# Nanobody replacements at the interface with a DUF6894 protein

The surface covered by the nanobody combined helices and a strand on a DUF6894 domain-containing protein from Alphaproteobacteria, with acidic side chains set among hydrophobic ones. All structures were predicted, and the binding outcomes were computed from them rather than measured.

Target sequence: MARYTITISNGETAYEASDIVLPDPDLARDLAVKLAADLFSTRPGPFDASWNRCSVGVVSEEGEQVFEASAAEAALIERDIMRSSLESRADN

Starting nanobody: QVQLVESGGGLVQAGGSLRLSCAASGRTYYLAYIGWFRQAQGKEREFVATIKRIGGEIYYTNSVKGRFTISRDDATNTVYLQMNSLKPEDTAIYYCAATTSYNENVAPRLEKYSYWGQGTQVTVSS

The two are predicted to dock like this:
């Protein structure tokens, strides 16, 4: 178990979810990617320009960055994860 | 758990060619860049080439531009380094490495790569 901070930032303002306790960094990355994807899906209209370049990151409690991507990259990663999961279930 | 497995190293005469392979397995969709670093005897490990998974952006160190080509096969999660016109100064251990940072500034930076293969020896004789 370790503590992580997930950040979503446009370079001026950052939103943080801190003290997230998870067994490994891959689960923290999964959560970060899902939060980024949900942000884009709940706002179908254009965001202001400051959020078009927003980034998502995962930082360990020791301060090490263990994941970093743009929100657009995070959405593509989330889609790859979802596609893989759906393919597994389609074989039942 | 990401694993990187290199192959394709060996002995070749100057002017010759080799192709290195790096097969990635595990949770590879978090690997932003997979690339190659090398270390000659008595020298520091240095950047050679890297390719970004999303968008396919490629970076080379200057000394290999025009001679080395990096490529990626998405279906097998394998990254290749085609090394042509090899010189004795290309002799080194070549390491496959990967980073989980999609920031373009990390691409050549050794300290940003968290996953490493075992290394494969490339020896170029004169």
């Amino acid at each position: 178990m370790a503590r992580y901070t997930i950040t979503i930032s446009n370079g001026e303002t950052a939103y943080e979810a801190s003290d997230i306790v998870l067994p490994d960094p891959d689960l923290a990355r999964d959560l970060a990617v899902k939060l980024a994807a949900d942000l884009f899906s709940t706002r179908p209209g254009p965001f202001d320009a400051s959020w078009n370049r927003c980034s998502v990151g995962v930082v360990s409690e020791e301060g090490e960055q263990v994941f970093e991507a743009s929100a657009a990259e995070a959405a593509l990663i989330e889609r790859d994860i979802m596609r893989s999961s759906l393919e597994s279930r389609a074989d039942n | 758990q990401v694993q990187l497995v290199e192959s394709g190293g060996g002995l070749v005469q100057a002017g010759g060619s080799l192709r290195l392979s790096c097969a990635a397995s595990g949770r590879t969709y978090y690997l932003a860049y997979i690339g190659w670093f090398r270390q000659a005897q008595g020298k520091e490990r240095e950047f050679v080439a890297t390719i970004k998974r999303i968008g396919g952006e490629i970076y080379y160190t200057n000394s290999v531009k025009g001679r080395f080509t990096i490529s990626r096969d998405d279906a097998t999660n394998t990254v290749y380094l085609q090394m042509n016109s090899l010189k004795p100064e290309d002799t080194a251990i070549y390491y496959c490495a990967a980073t989980t940072s999609y920031n373009e500034n990390v691409a050549p930076r050794l300290e940003k790569y968290s996953y490493w293969g075992q290394g494969t020896q490339v020896t170029v004789s004169s």

Numbering ran sequentially along each chain rather than following an antibody scheme. The binder's CDR1 and CDR2 loops met the target helices, while CDR3 ran along the strand at target V66 to A69. All replacements were in the binder, and each mutant was made from and compared with the current lead, initially the starting design.

## The helical face and neighboring strand

The combination Y30→F, S101→L and N103→R seemed to enhance predicted affinity. In CDR1, F30 gave up the tyrosine's hydrogen bonds to target D30 but added contact with target I81. In CDR3, L101 traded a hydrogen bond to target E68 for packing against target Q65 and F67, while R103 stayed against E68 and hydrogen-bonded to Q65. Greater hydrophobic coverage may have helped, although no replacement could be credited alone. This mutant became the current lead.

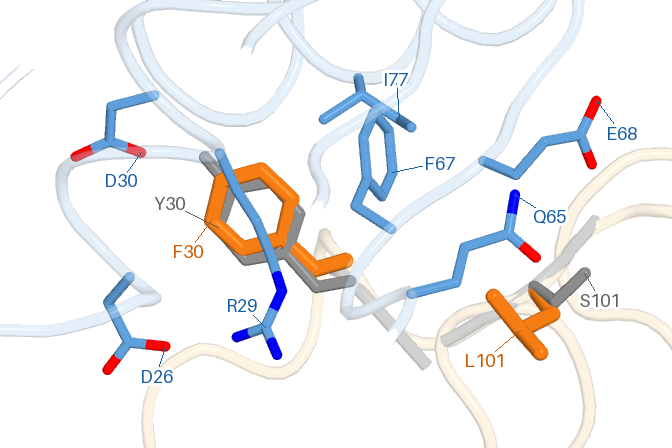
Y30→F and S101→L near target D30, Q65, F67 and I77, with old side chains in gray, new ones in orange and target residues in blue. Throughout, dashed lines are the polar contacts of just the one model drawn; the text counts only contacts that most of the models share.

Introducing Y29→N, L101→A and R103→T greatly weakened predicted binding. The mutant could not be placed reliably on the target, so its contacts were unknown. All three replacements shortened side chains that had touched target I81, F67 or E68, and the combined loss of surface may have been responsible.

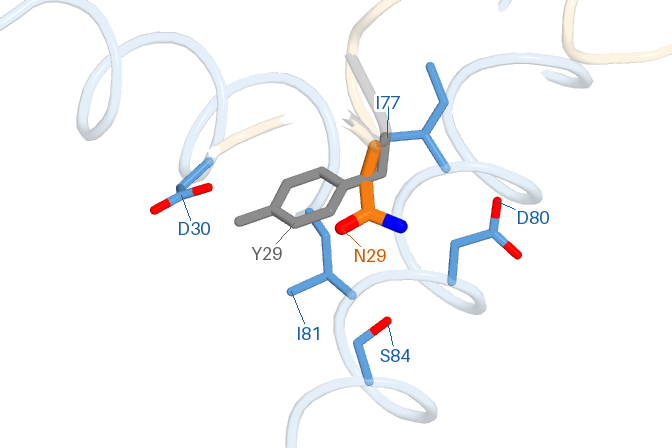
Y29→N beside target D80, I81 and S84.

The Y29→Q mutant was predicted to bind much better. The tyrosine had rested on target I81, whereas glutamine reached both I81 and D80. A flexible polar side chain plausibly suited this boundary between hydrophobic and charged surface. Nearby, binder F30 shifted from target F67 toward V33, and binder R27 lost a salt bridge to target D26 gained in the first mutant. Q29 was carried forward.

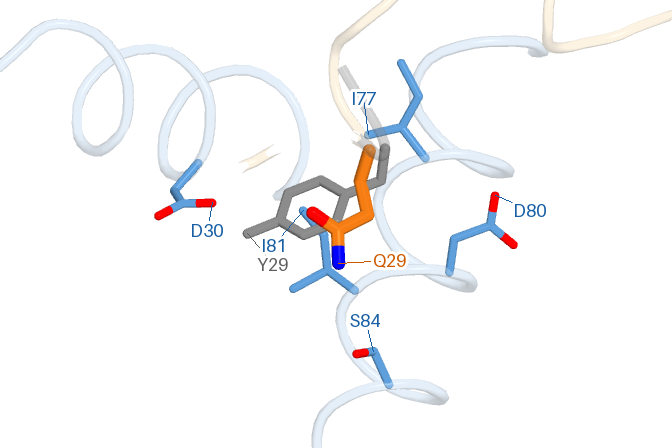
Y29→Q beside target D80, I81 and S84.

With F30→H, affinity was expected to stay about the same. Histidine lost the phenylalanine's contacts with target V33, I77 and I81, but lay against target D26 and R29 and hydrogen-bonded to D30. Polar contact apparently compensated for hydrophobic packing. The lead kept F30.

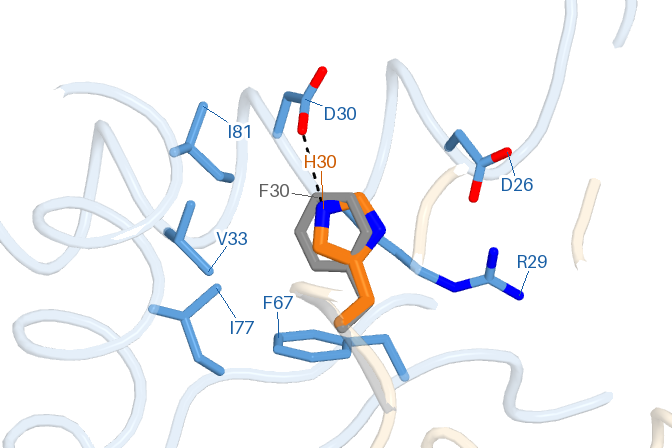
F30→H among target D26, R29, D30, V33 and I77.

## The acidic patches and CDR3

The mutant with R27→K, K52→Y and R103→M looked like a far worse binder than the current lead in the prediction. The original residues had formed salt bridges with target D30, E73 and E68, respectively, and all were lost. Y52 managed a hydrogen bond to E73, but binder T100 lost its backbone bond to E68. Poorer charge pairing was a likely cause, and the mutant was set aside.

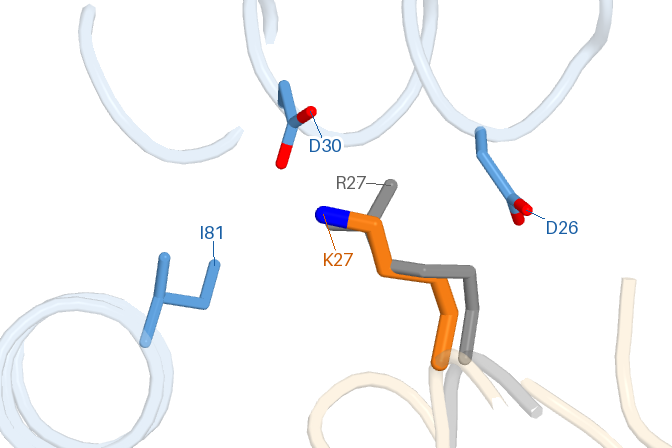
R27→K beside target D26 and D30.

Combining R27→K, L101→N and R103→N seemed to diminish predicted affinity sharply. Lysine again touched target D26 without bridging to D30, despite its positive charge. N101 lost the leucine's contact with target F67 and only grazed Q65 and E68, while N103 offered E68 a hydrogen bond in place of a salt bridge. These effects could not be separated, and none of the changes was kept.

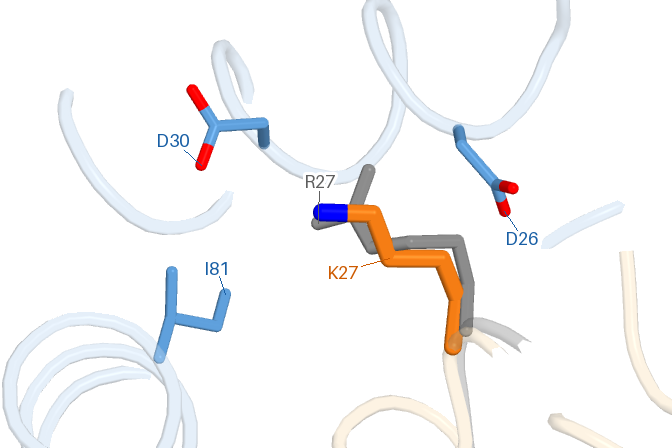
R27→K with target D26, D30 and I81.

R27→W alone greatly weakened modelled binding. Tryptophan lay against target D26, L27 and D30 but could not form the arginine's salt bridge. Together with the lysine mutants, this suggested that the acidic patch favored arginine's reach and charged guanidinium group. R27 was retained.

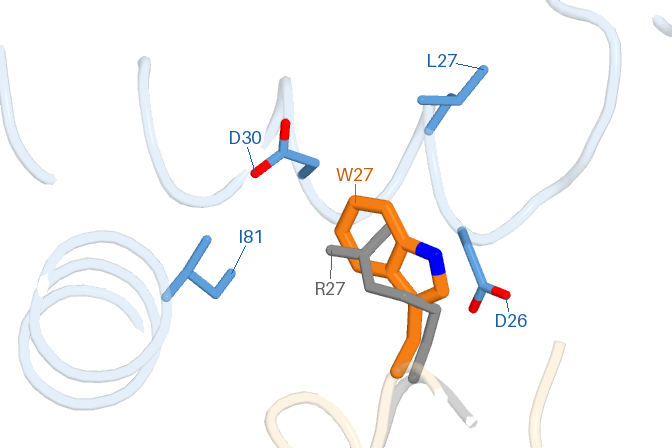
R27→W beside target D26, L27 and D30.

The mutant carrying T100→F, R103→L and S114→L was predicted to bind far worse, and no dependable complex emerged. In the lead, T100 had hydrogen-bonded to the backbone of target V66 and E68, R103 had engaged E68, and S114 had only brushed target E64. A bulky ring at position 100 may have crowded the strand pairing, though it was not tested alone. The lead was unchanged.

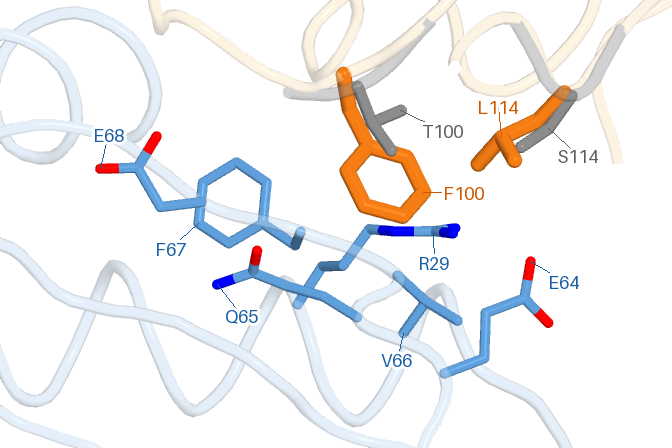
T100→F and S114→L laid onto the earlier design's pose, near target E64, V66 and E68.

## The hydrophobic center and its surroundings

With F30→W, Y102→N and Y115→F, affinity was expected to decrease. W30 touched target D26, R29 and F67 but no longer V33, I77 or I81. N102 hydrogen-bonded to target E68 yet lost the tyrosine's packing against target F67 and I77, while position 115 remained marginal to target R29. Reduced hydrophobic coverage probably contributed, and the mutant was dropped.

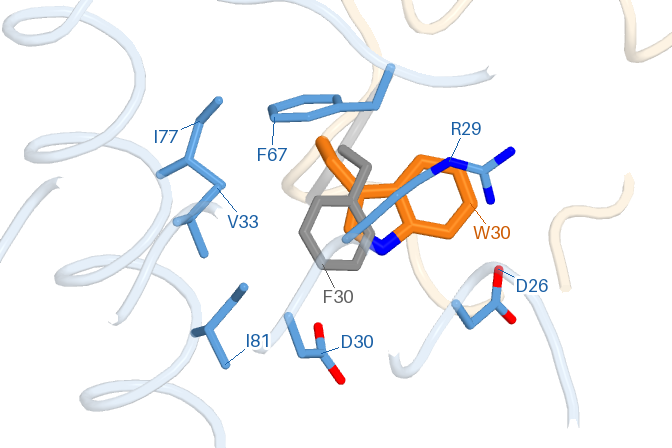
F30→W among target D26, R29, F67 and I77.

The F30→G, I54→A and Y115→F mutant looked like a far worse binder than the current lead, with no convincing predicted binding mode. The first two replacements removed F30's ring from the target helices and most of the CDR2 side chain that had met target E73 and L76. These losses seemed likelier causes than the peripheral change at 115. None was adopted.

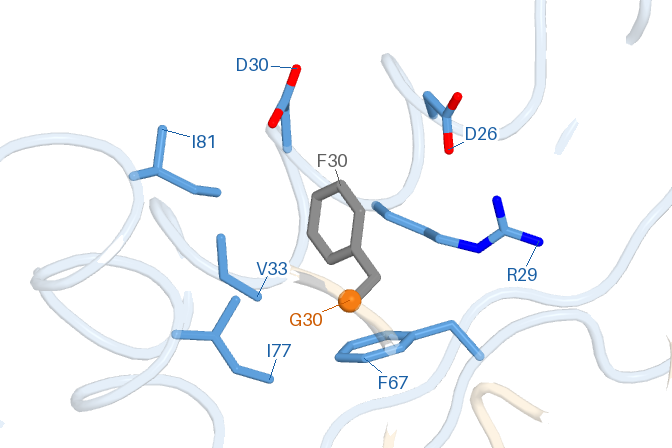
F30→G laid onto the earlier design's pose, near target R29, V33, I77 and I81.

Together, A32→G, E57→D and P108→R seemed to enhance predicted affinity. None of these positions, in CDR1, CDR2 and CDR3 respectively, made steady target contact before or after. Binder F30 regained target F67, and binder Y102 added a backbone hydrogen bond to target E68. Altered loop geometry or overall charge may have helped, but direct contacts did not explain the gain. This mutant became the current lead.

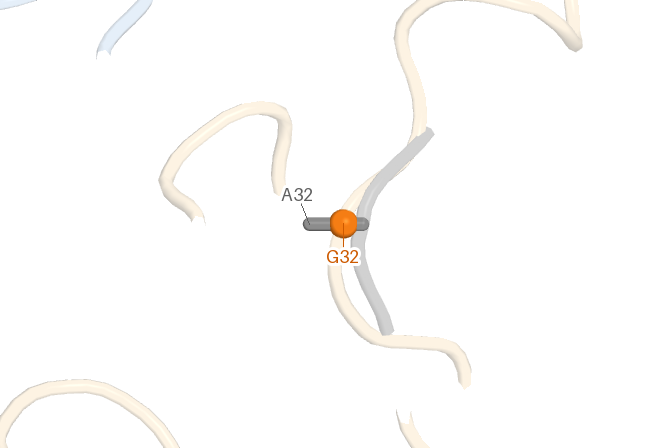
A32→G, with no target residue close enough to be drawn.

## The strand edge and adjoining helices

R103→S left predicted binding essentially as it was. Serine lost the salt bridge to target E68 and the hydrogen bond to target Q65, but preserved the backbone bond to E68. Binder F30 and T100 also lost contact with target F67. The arginine side chain thus appeared dispensable here, although the lead kept it.

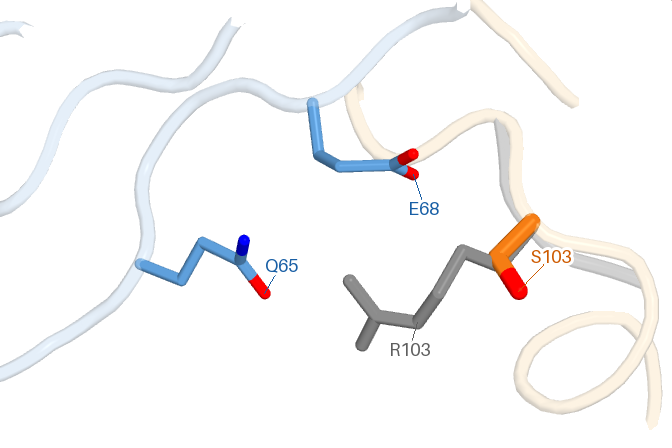
R103→S beside target Q65 and E68.

The mutant with R27→F, R53→Y and Y102→R was predicted to bind far worse. Its position on the target was uncertain. The replacements removed the salt-bridge partners of target D30 and D80 and put a charge where Y102 had covered target F67, A69 and I77. Any of these could have been costly, and the lead stood.

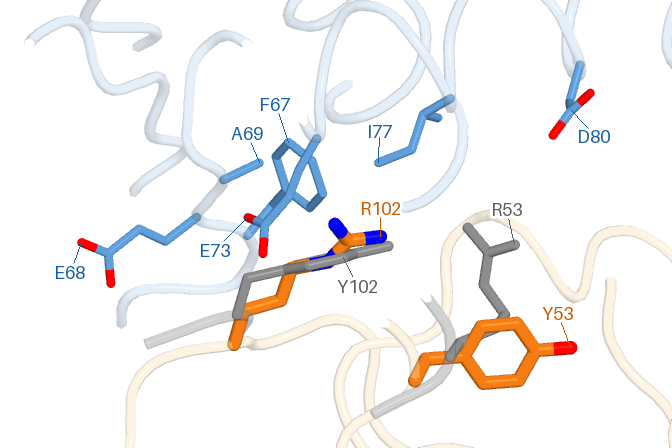
Y102→R and R53→Y near target F67, E73, I77 and D80.

With R53→Q, Y102→P and Y115→R, affinity was expected to fall steeply, and the complex could not be modelled with confidence. Glutamine lacked the charge that had paired with target D80. Proline lacked both an aromatic ring and a backbone NH, which may have disrupted pairing with target E68. Position 115 had only skimmed target R29. The mutant was not retained.

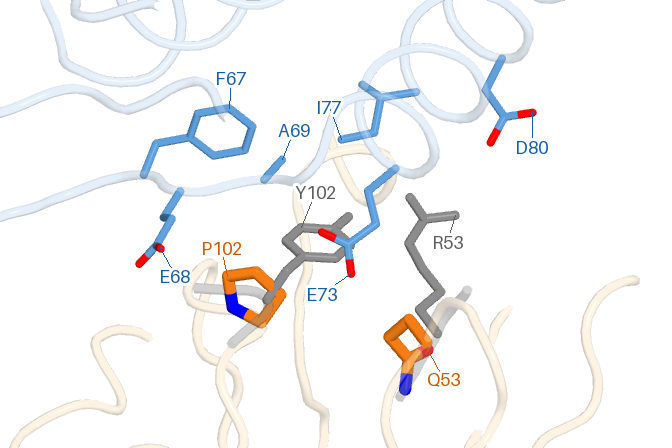
Y102→P and R53→Q near target F67, E68, I77 and D80.

In the prediction, the Q29→Y, F30→Y and T100→S mutant looked like a worse binder than the current lead. Y29 lost contact with target D80, and S100 lost the hydrogen bond to target V66. Y30 gained hydrogen bonds to target D26 and D30 but left V33. The decline was consistent with the earlier preference for Q29, without isolating it, and the lead was kept.

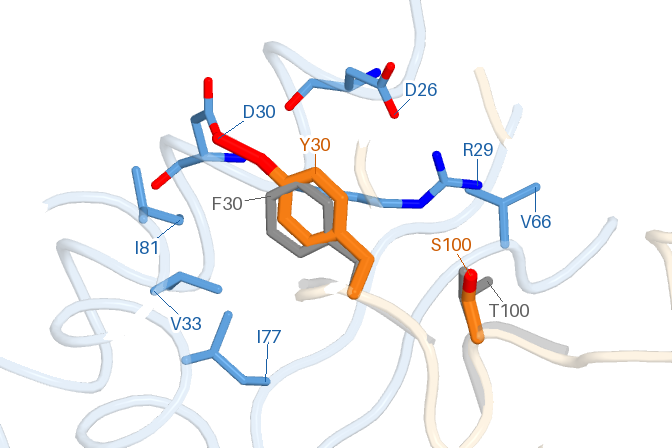
F30→Y and T100→S near target D26, D30, V33 and V66.

F30→E seemed to diminish predicted affinity severely. Glutamate formed a salt bridge with target R29 but sat close to the like charges of target D26 and D30. It also lost the ring's hydrophobic contacts, and CDR3 lost backbone bonds to target E68. Because histidine had been tolerated with similarly reduced packing, repulsion was the likelier explanation. F30 was retained.

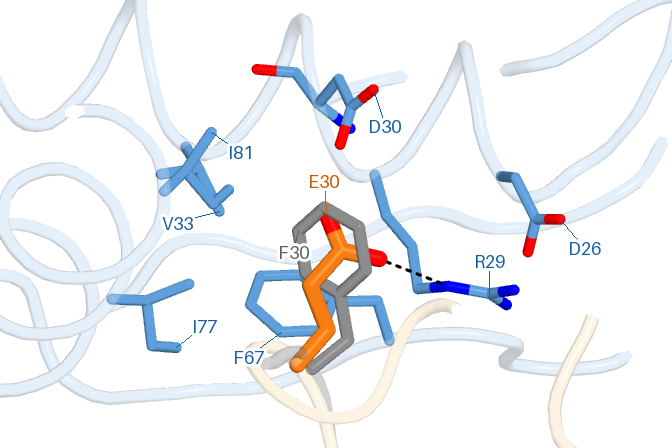
F30→E among target D26, R29, D30 and I77.

## The interface as a whole

The best design carried Y29→Q, Y30→F, A32→G, E57→D, S101→L, N103→R and P108→R. It was predicted to bind far better than the starting nanobody, through a confidently modelled interface.

Final nanobody: QVQLVESGGGLVQAGGSLRLSCAASGRTQFLGYIGWFRQAQGKEREFVATIKRIGGDIYYTNSVKGRFTISRDDATNTVYLQMNSLKPEDTAIYYCAATTLYRENVARRLEKYSYWGQGTQVTVSS

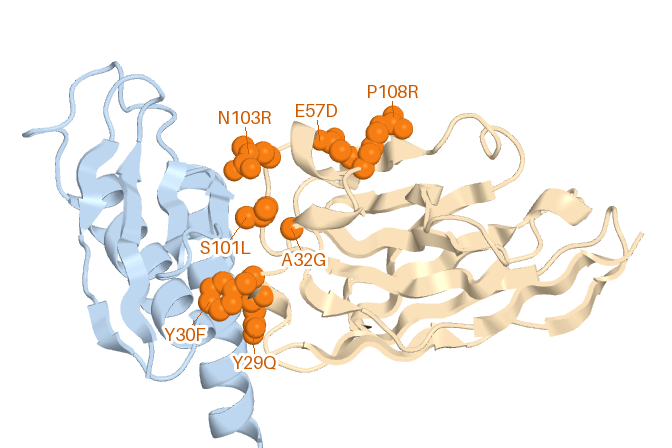
The final complex, with the target in pale blue, the binder in pale orange and side chains that differ from the start as orange spheres.

The predictions favored a hydrophobic center bordered by positive charge. In the binder, single replacements supported arginine at 27 against target D30, glutamine at 29 against target D80 and I81, and phenylalanine or histidine at 30. Combined replacements gave less direct support to binder K52 and R53 opposite target E73 and D80, and to binder I54, L101 and Y102 over target L76, F67 and I77. The models also favored a CDR3 backbone paired with target E68, helped by threonine at binder position 100, while 103 accepted arginine or serine.

The clearest things to avoid were an acidic side chain at binder position 30 and the loss of R27. Mutants that stripped hydrophobic side chains from the center, or placed bulk at 100 or proline at 102, were also predicted to bind poorly.